# Side-chain replacements in a nanobody against a Eucalyptus S-protein homolog

The target, an S-protein homolog from Eucalyptus: MGKVTVLINNRLGGDAILRVHCKSKNNDLGVHDIKESWSFSFTPKFFGGTLFFCSFSWPGRFEWFDIYKEKRDVRFCEQCIWKISPKGPCRLSDSAEFDVCYPWNPKPPM

The starting nanobody: EVQLVESGGGVVQPGGSLRLSCVASRITYILQNVAWYRQTPGNQRDWLATISRTGETFYADSVKGRFTVSRDNAKNTVYLQMNSLRPEDTALYYCRDQKIKYWGQGTLVTVSS

Here is the predicted structure of the unmutated complex.
């Protein structure tokens, strides 16, 4: 399995800072206050089903999304480029559009 | 078979600049989303930057602010402008088009004091 990079782009609008906190089973990537973008890299486990779940917060909002889920993503991106807007996350596809979009998670991880 | 061809590598001192070029081996192939990677011996390739078919750009944190990806559609060429080069930027550099699964030979960049 090759290295995967996840890039999170802040598209909230205005000058809003996007606060992101991502974790996997074994790694806490810490809190990042994102003006424009932030990225991280990992090598997916062949048998492990890699998952990175994240909180996304900005003034008046707190949301959850699984920014990388191996079953969903491994066949579609080695560089998984996401735009985060209030409507939800969208990923760059082979069409050169950010047209692979998901709703925010309905429940916080707990 | 269509391949990507990297060029523009060379030897440069720390703080210097280089511009890399990426073209297709066949003039009829129009570059789509193009990404730049680099590789040091014994390591996996690291993603650096992507430019979409429509010209939007994305950068890994390690090169943000120092590298600029651009495209000239009239010449069907993608560029990587590398500024403020450091010894740790020494690597073999590759471009990759979304539809071309093979890696080219790459172009070597050496940053040495």
């Amino acid at each position: 399995m090759g290295k995967v990079t996840v890039l999170i782009n802040n598209r909230l609008g205005g000058d809003a800072i996007l606060r992101v906190h991502c974790k996997s089973k074994n790694n806490d990537l810490g809190v990042h206050d994102i003006k424009e973008s932030w990225s991280f890299s990992f090598t997916p486990k062949f048998f492990g089903g890699t998952l990175f779940f994240c909180s996304f917060s900005w003034p008046g909002r707190f949301e959850w999304f699984d920014i990388y889920k191996e079953k969903r993503d491994v066949r579609f991106c080695e560089q998984c480029i996401w735009k985060i807007s209030p409507k939800g996350p969208c990923r760059l596809s082979d069409s050169a559009e950010f047209d692979v979009c998901y709703p925010w998670n309905p429940k916080p991880p707990m | 078979e269509v391949q990507l061809v990297e060029s523009g590598g060379g030897v440069v001192q720390p703080g210097g600049s280089l511009r890399l070029s990426c073209v297709a081996s066949r003039i009829t192939y129009i570059l789509q989303n193009v990404a730049w990677y680099r590789q040091t011996p014994g390591n996996q390739r690291d993603w650096l930057a992507t430019i979409s078919r429509t010209g939007e750009t994305f950068y890994a944190d390690s090169v943000k602010g120092r590298f600029t990806v651009s495209r000239d559609n009239a010449k069907n060429t993608v560029y990587l402008q590398m500024n403020s080069l450091r010894p740790e930027d020494t690597a073999l550099y590759y471009c990759r088009d979304q539809k071309i699964k093979y890696w080219g030979q790459g172009t070597l960049v050496t940053v040495s004091s």

The site spans target strands carrying L7, Q79, I81 and K83, and loops carrying A96 and the acidic E78, D94 and E97. Numbering is sequential along each chain, without an antibody scheme.

All structures and outcomes here are computed, and none is confirmed by experiment. Each candidate makes replacements in the template, the best nanobody so far.

## Y to F at position 59, Q to M at 98

Binder Y59 grazes target L7, while Q98 hydrogen-bonds to the backbone of target D94. What do less polar side chains do?

Prediction: The modelled interaction gets stronger, and this becomes the template. M98 rests against target E78, while F59 still grazes L7. The new packing may help, though neither replacement is isolated here.

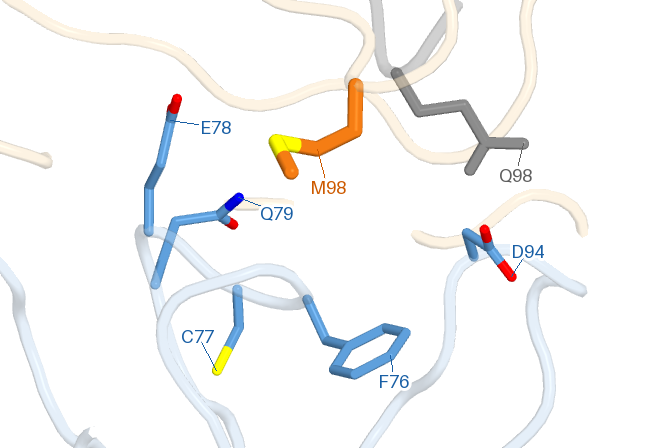
Q to M at 98 near target E78 and D94, with the old side chain gray, the new orange and target residues blue. Each close-up shows one of several predicted models, with close polar atoms joined by dashes; only those that persist from model to model count as bonds in the text.

## A to I at position 35, R to L at 53, T to S at 54, R to H at 96

Binder R53 and R96 form salt bridges with target E97 and E78; A35 and T54 brush target Q79 and E97. How does this combination fare?

Prediction: It is far inferior by the score. No reliable pose emerges, so blaming the loss of two positive charges beside acidic loops is only an inference.

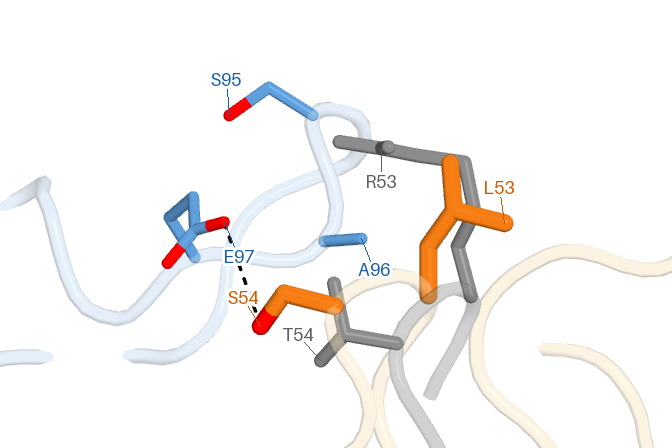
R to L at 53 and T to S at 54, with target S95, A96 and E97.

## R to K at position 53, F to W at 58 and 59, R to N at 96

Binder F58 lies against target L7, N9, I81 and F98, F59 skims L7, and both arginines pair with target glutamates. What happens when all four change?

Prediction: Binding is much less likely, by the model, which cannot place the nanobody confidently. Tryptophan may crowd the strands, and asparagine cannot form a salt bridge.

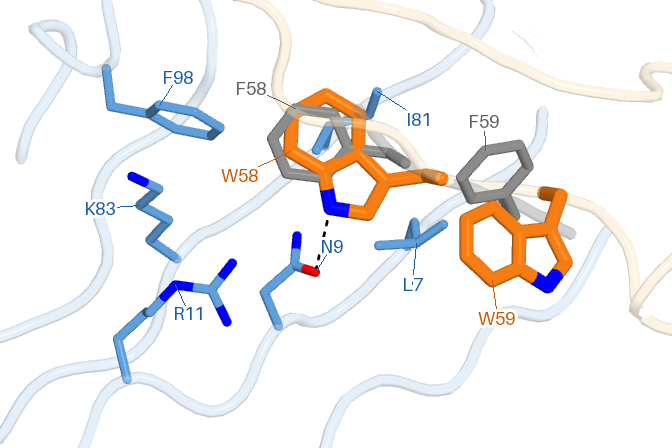
F to W at 58 and 59, near target L7, I81 and F98.

## I to R at position 30, R to K at 53, F to Y at 59

Binder R53 touches target S95, A96 and E97, F59 grazes target L7, and I30 has no stable partner. Does the interface respond?

Prediction: The modelled interaction gets weaker. K53 retains only the A96 contact, R30 finds no partner, and Y59 stays peripheral. Lost polar contacts may matter in this setting, though lysine is not tested alone.

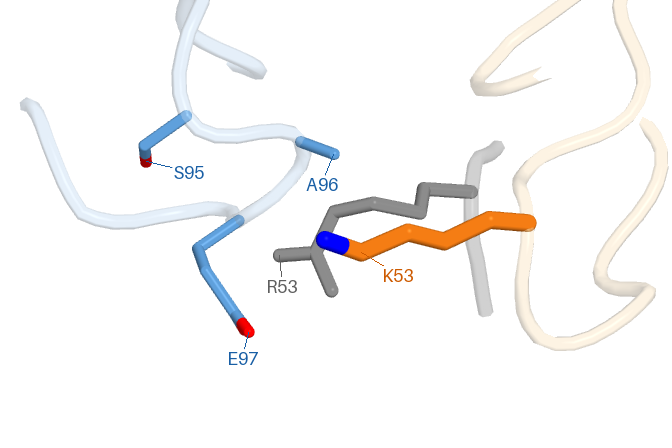
R to K at 53, beside target S95, A96 and E97.

## K to R at position 99

Binder K99 just reaches target D94. What does a different positive side chain do?

Prediction: The score is essentially unchanged, so the template stays. R99 hydrogen-bonds to the D94 backbone, a reminder that an added contact need not bring a gain.

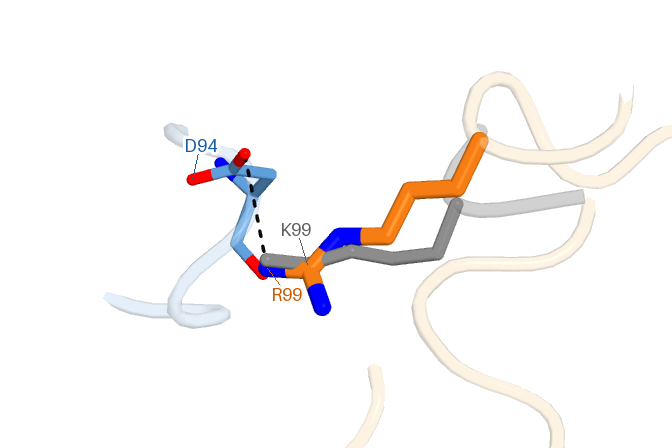
K to R at 99, beside target D94.

## S to I at position 52, R to K at 53, T to N at 54

Binder S52 has no lasting contact, R53 engages target S95 through E97, and T54 skims E97. How does this reworked CDR2 loop compare?

Prediction: It is superior by the score, and all three replacements carry forward. I52 meets target L92, K53 keeps only A96, and N54 has no partner. Hydrophobic packing by I52 is a plausible reason, though untested alone.

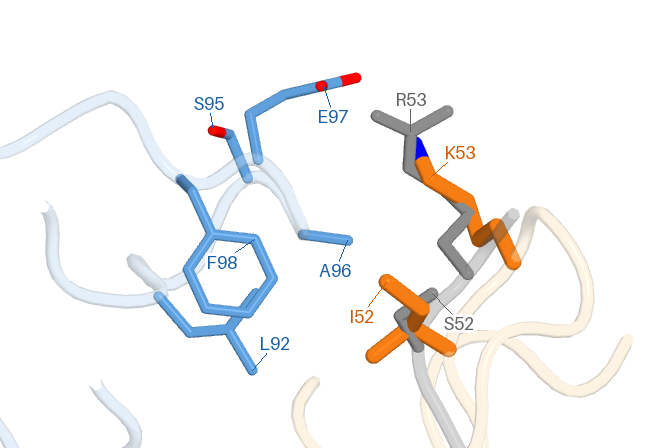
S to I at 52 and R to K at 53, near target L92, A96 and E97.

## F to Y at position 59

Binder F59 lightly touches target L7. Does adding a hydroxyl matter?

Prediction: The modelled interaction holds about level, and the template keeps F59. Tyrosine makes the same glancing contact, suggesting that either ring serves.

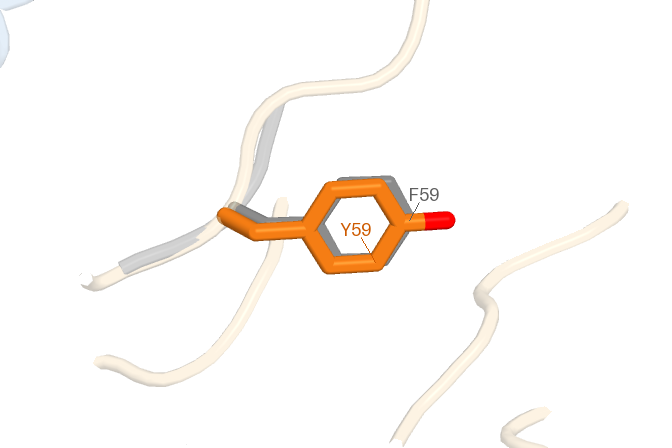
F to Y at 59, with no target residue close enough to draw.

## E to Q at position 56, K to R at 99

Binder E56 forms salt bridges with target R11 and K83, while K99 brushes target D94. What follows from replacing both?

Prediction: The candidate is less likely to bind, by the model. Q56 manages only a hydrogen bond to K83, and R99 has no stable contact. Since R99 alone was neutral earlier, the missing negative charge is the likelier cause.

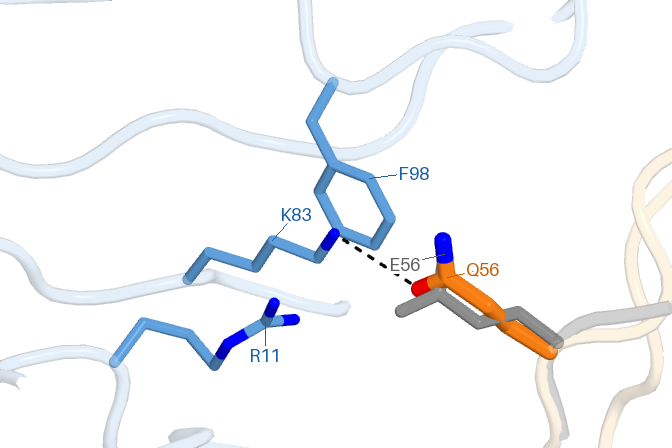
E to Q at 56, with target R11, K83 and F98.

## Q to K at position 32

Binder Q32, in CDR1, makes no consistent target contact. Does a positive charge here register?

Prediction: The modelled interaction strengthens, and K32 joins the template. It has no steady partner either, although binder I52 now also meets target A96. The contacts offer no direct explanation.

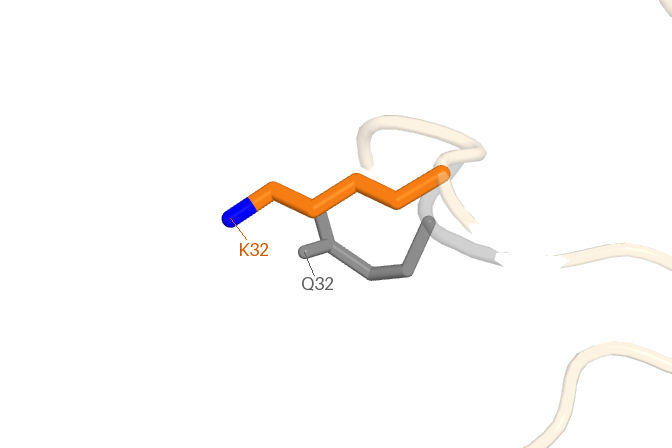
Q to K at 32, with no target residue near enough to show.

## F to V at position 58, R to H at 96

Binder F58 covers target L7, N9, I81, K83 and F98, and R96 pairs with target E78. How do shorter side chains fare?

Prediction: The modelled interaction gets far weaker, leaving no dependable pose. Valine probably covers too little of the strands, and mostly neutral histidine is a poor salt-bridge partner.

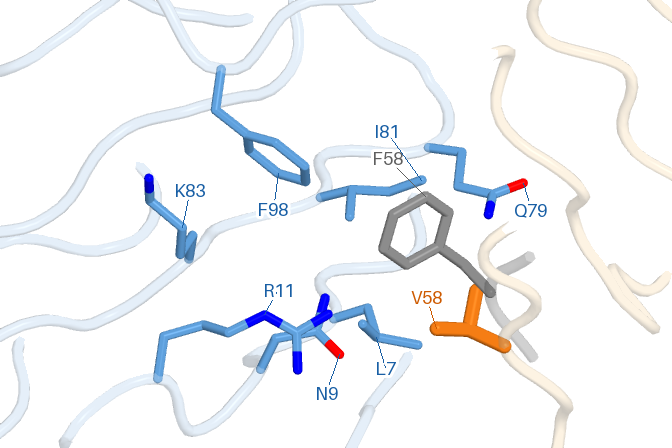
F to V at 58, among target L7, N9, I81 and F98.

## F to H at position 58, F to N at 59, R to Q at 96, M to V at 98

Binder F58 and R96 hold those same contacts, while F59 grazes target L7 and M98 skims target L92 through D94. What does this set do?

Prediction: By the model, it is far less likely to bind, and its placement is uncertain. A polar ring on a largely hydrophobic patch, together with the lost charge, may be responsible.

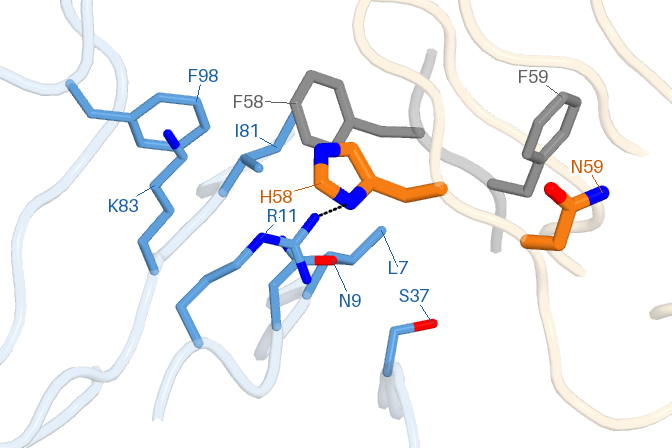
F to H at 58 and F to N at 59, near target L7, S37 and I81.

## T to N at position 28, I to R at 30, K to Y at 53, F to Y at 59

In this template, binder K53 touches target S95 and A96 and bridges to E97. Binder T28 and I30 lack partners, and F59 brushes target L7. Which way does the score move?

Prediction: The candidate is superior by the score and becomes the template. Y53 lies against A96 and E97 and hydrogen-bonds to E97, while the others gain no contacts. A ring with a polar tip may suit this loop, but the credit is shared.

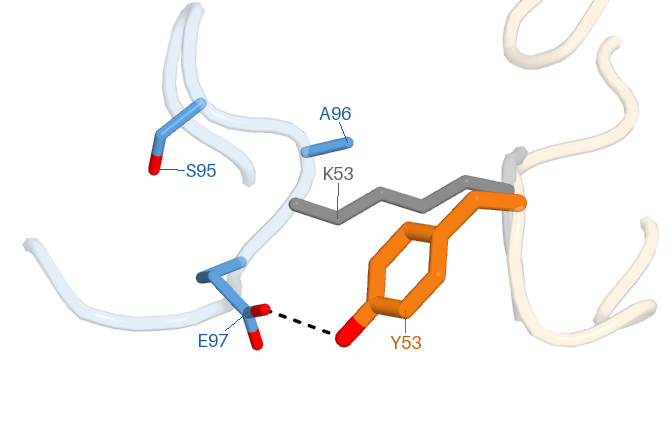
K to Y at 53, beside target S95, A96 and E97.

## N to G at position 33, T to N at 50, Y to N at 53, Y to T at 59

Binder N33 touches target A96, T50 hydrogen-bonds to target Q79, Y53 covers target A96 and E97, and Y59 grazes target L7. What is the combined effect?

Prediction: The modelled interaction weakens. G33 hardly reaches A96, N53 disengages, and N50 trades the hydrogen bond for contact with target I81. Thinner packing around A96 could explain it.

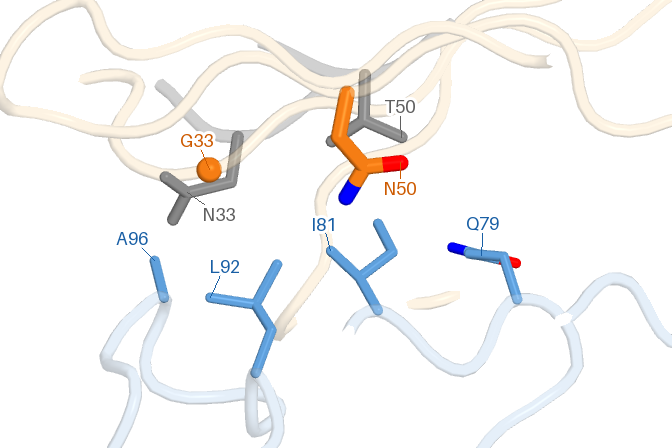
T to N at 50 and N to G at 33, near target Q79, I81 and A96.

## F to Y at position 58, R to E at 96

Binder F58 sits on the strands around target I81, and R96 pairs with target E78. What do a hydroxyl and a reversed charge bring?

Prediction: The result is inferior by the score. Y58 keeps most of the ring's contacts, but E96 has no partner, pointing to the lost salt bridge. A pose survives, so losing R96 may not fully explain the earlier, larger drops.

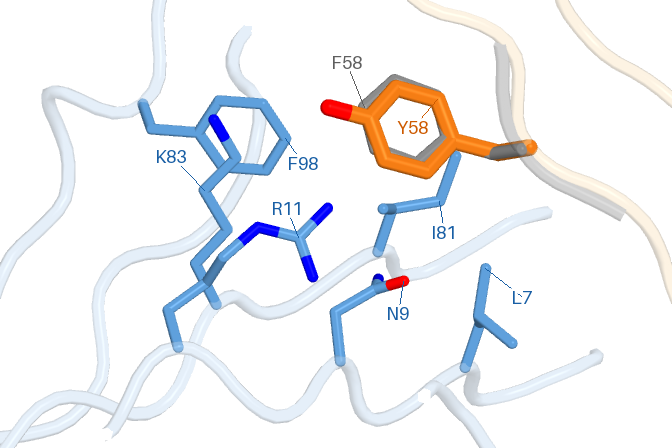
F to Y at 58, among target L7, N9, I81 and F98.

## A to P at position 35, Y to E at 59

Binder A35 and Y59 only skim target Q79 and L7. How much do such marginal positions count?

Prediction: Binding becomes far less likely, by the model. Both light contacts persist, but binder R96 loses target E78 and binder M98 loses target A96. Proline may distort the strand beside CDR3, although E59 could also contribute.

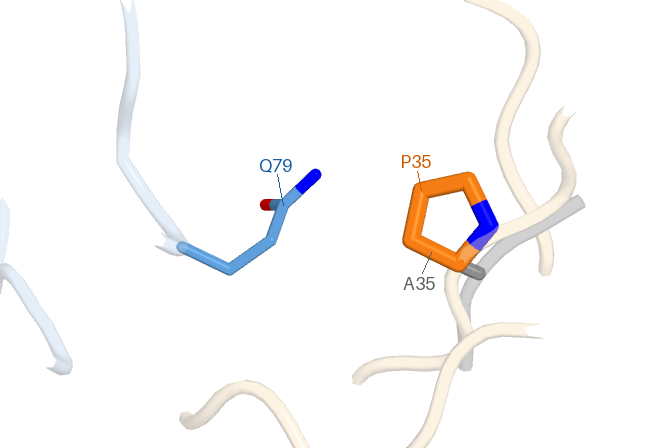
A to P at 35, beside target Q79.

## Y to R at position 53, M to R at 98, K to R at 99

Binder Y53 and M98 rest on the loop bearing target D94, A96 and E97, while binder K99 is unengaged. How do arginines fare here?

Prediction: The modelled interaction gets weaker, even though R53 and R98 form salt bridges with E97 and D94. Losses elsewhere, including the hydrogen bond from binder W47 to target Q79, may outweigh them.

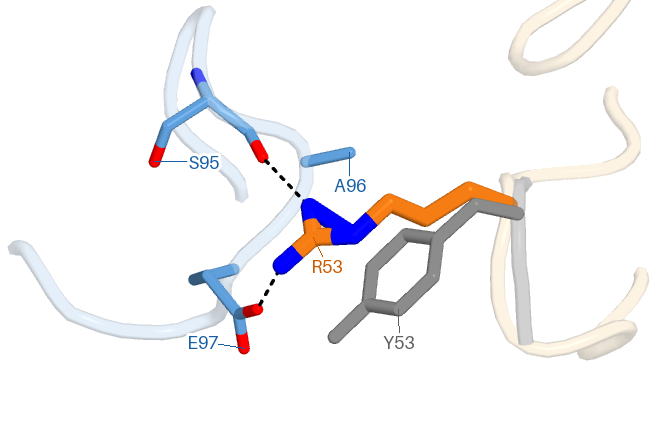
Y to R at 53, with target S95, A96 and E97.

## The final design and what this target wants

The best design is the candidate that introduces Y53, far superior to the start by the score, with a confidently predicted interface. It carries N28, R30, K32, I52, Y53, N54 and M98, with position 59 back to tyrosine.

Its sequence: EVQLVESGGGVVQPGGSLRLSCVASRINYRLKNVAWYRQTPGNQRDWLATIIYNGETFYADSVKGRFTVSRDNAKNTVYLQMNSLRPEDTALYYCRDMKIKYWGQGTLVTVSS

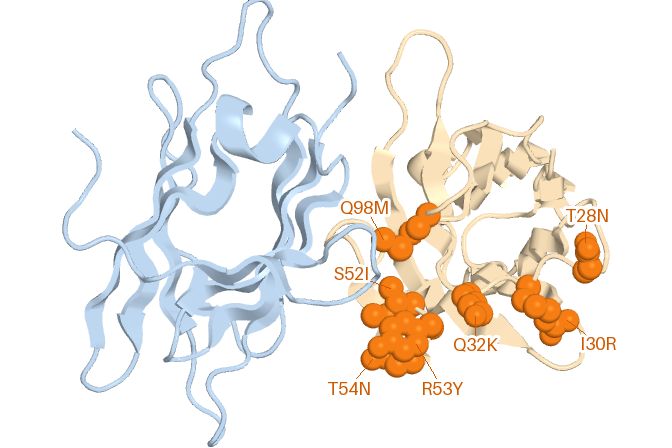
The final complex, with the target pale blue, the binder pale orange and side chains that differ from the start as orange spheres.

The predictions favor phenylalanine at binder position 58 over target L7, I81 and F98, an acid at 56 facing target K83, and arginine at 96 facing target E78. Along target L92 through E97, they favor packing from binder N33, I52, Y53 and M98. Most of this evidence comes from grouped replacements; K32 helps alone, for unclear reasons. Binder framework residues Q44, D46, W47, D61 and K64 also carry the interface but are never varied.

The predictions disfavor neutralizing position 56, replacing F58 and R96 together, shrinking the side chains around target A96 and, probably, proline at 35. Extra arginines beside the acidic loop bring no predicted gain, even when they make new contacts.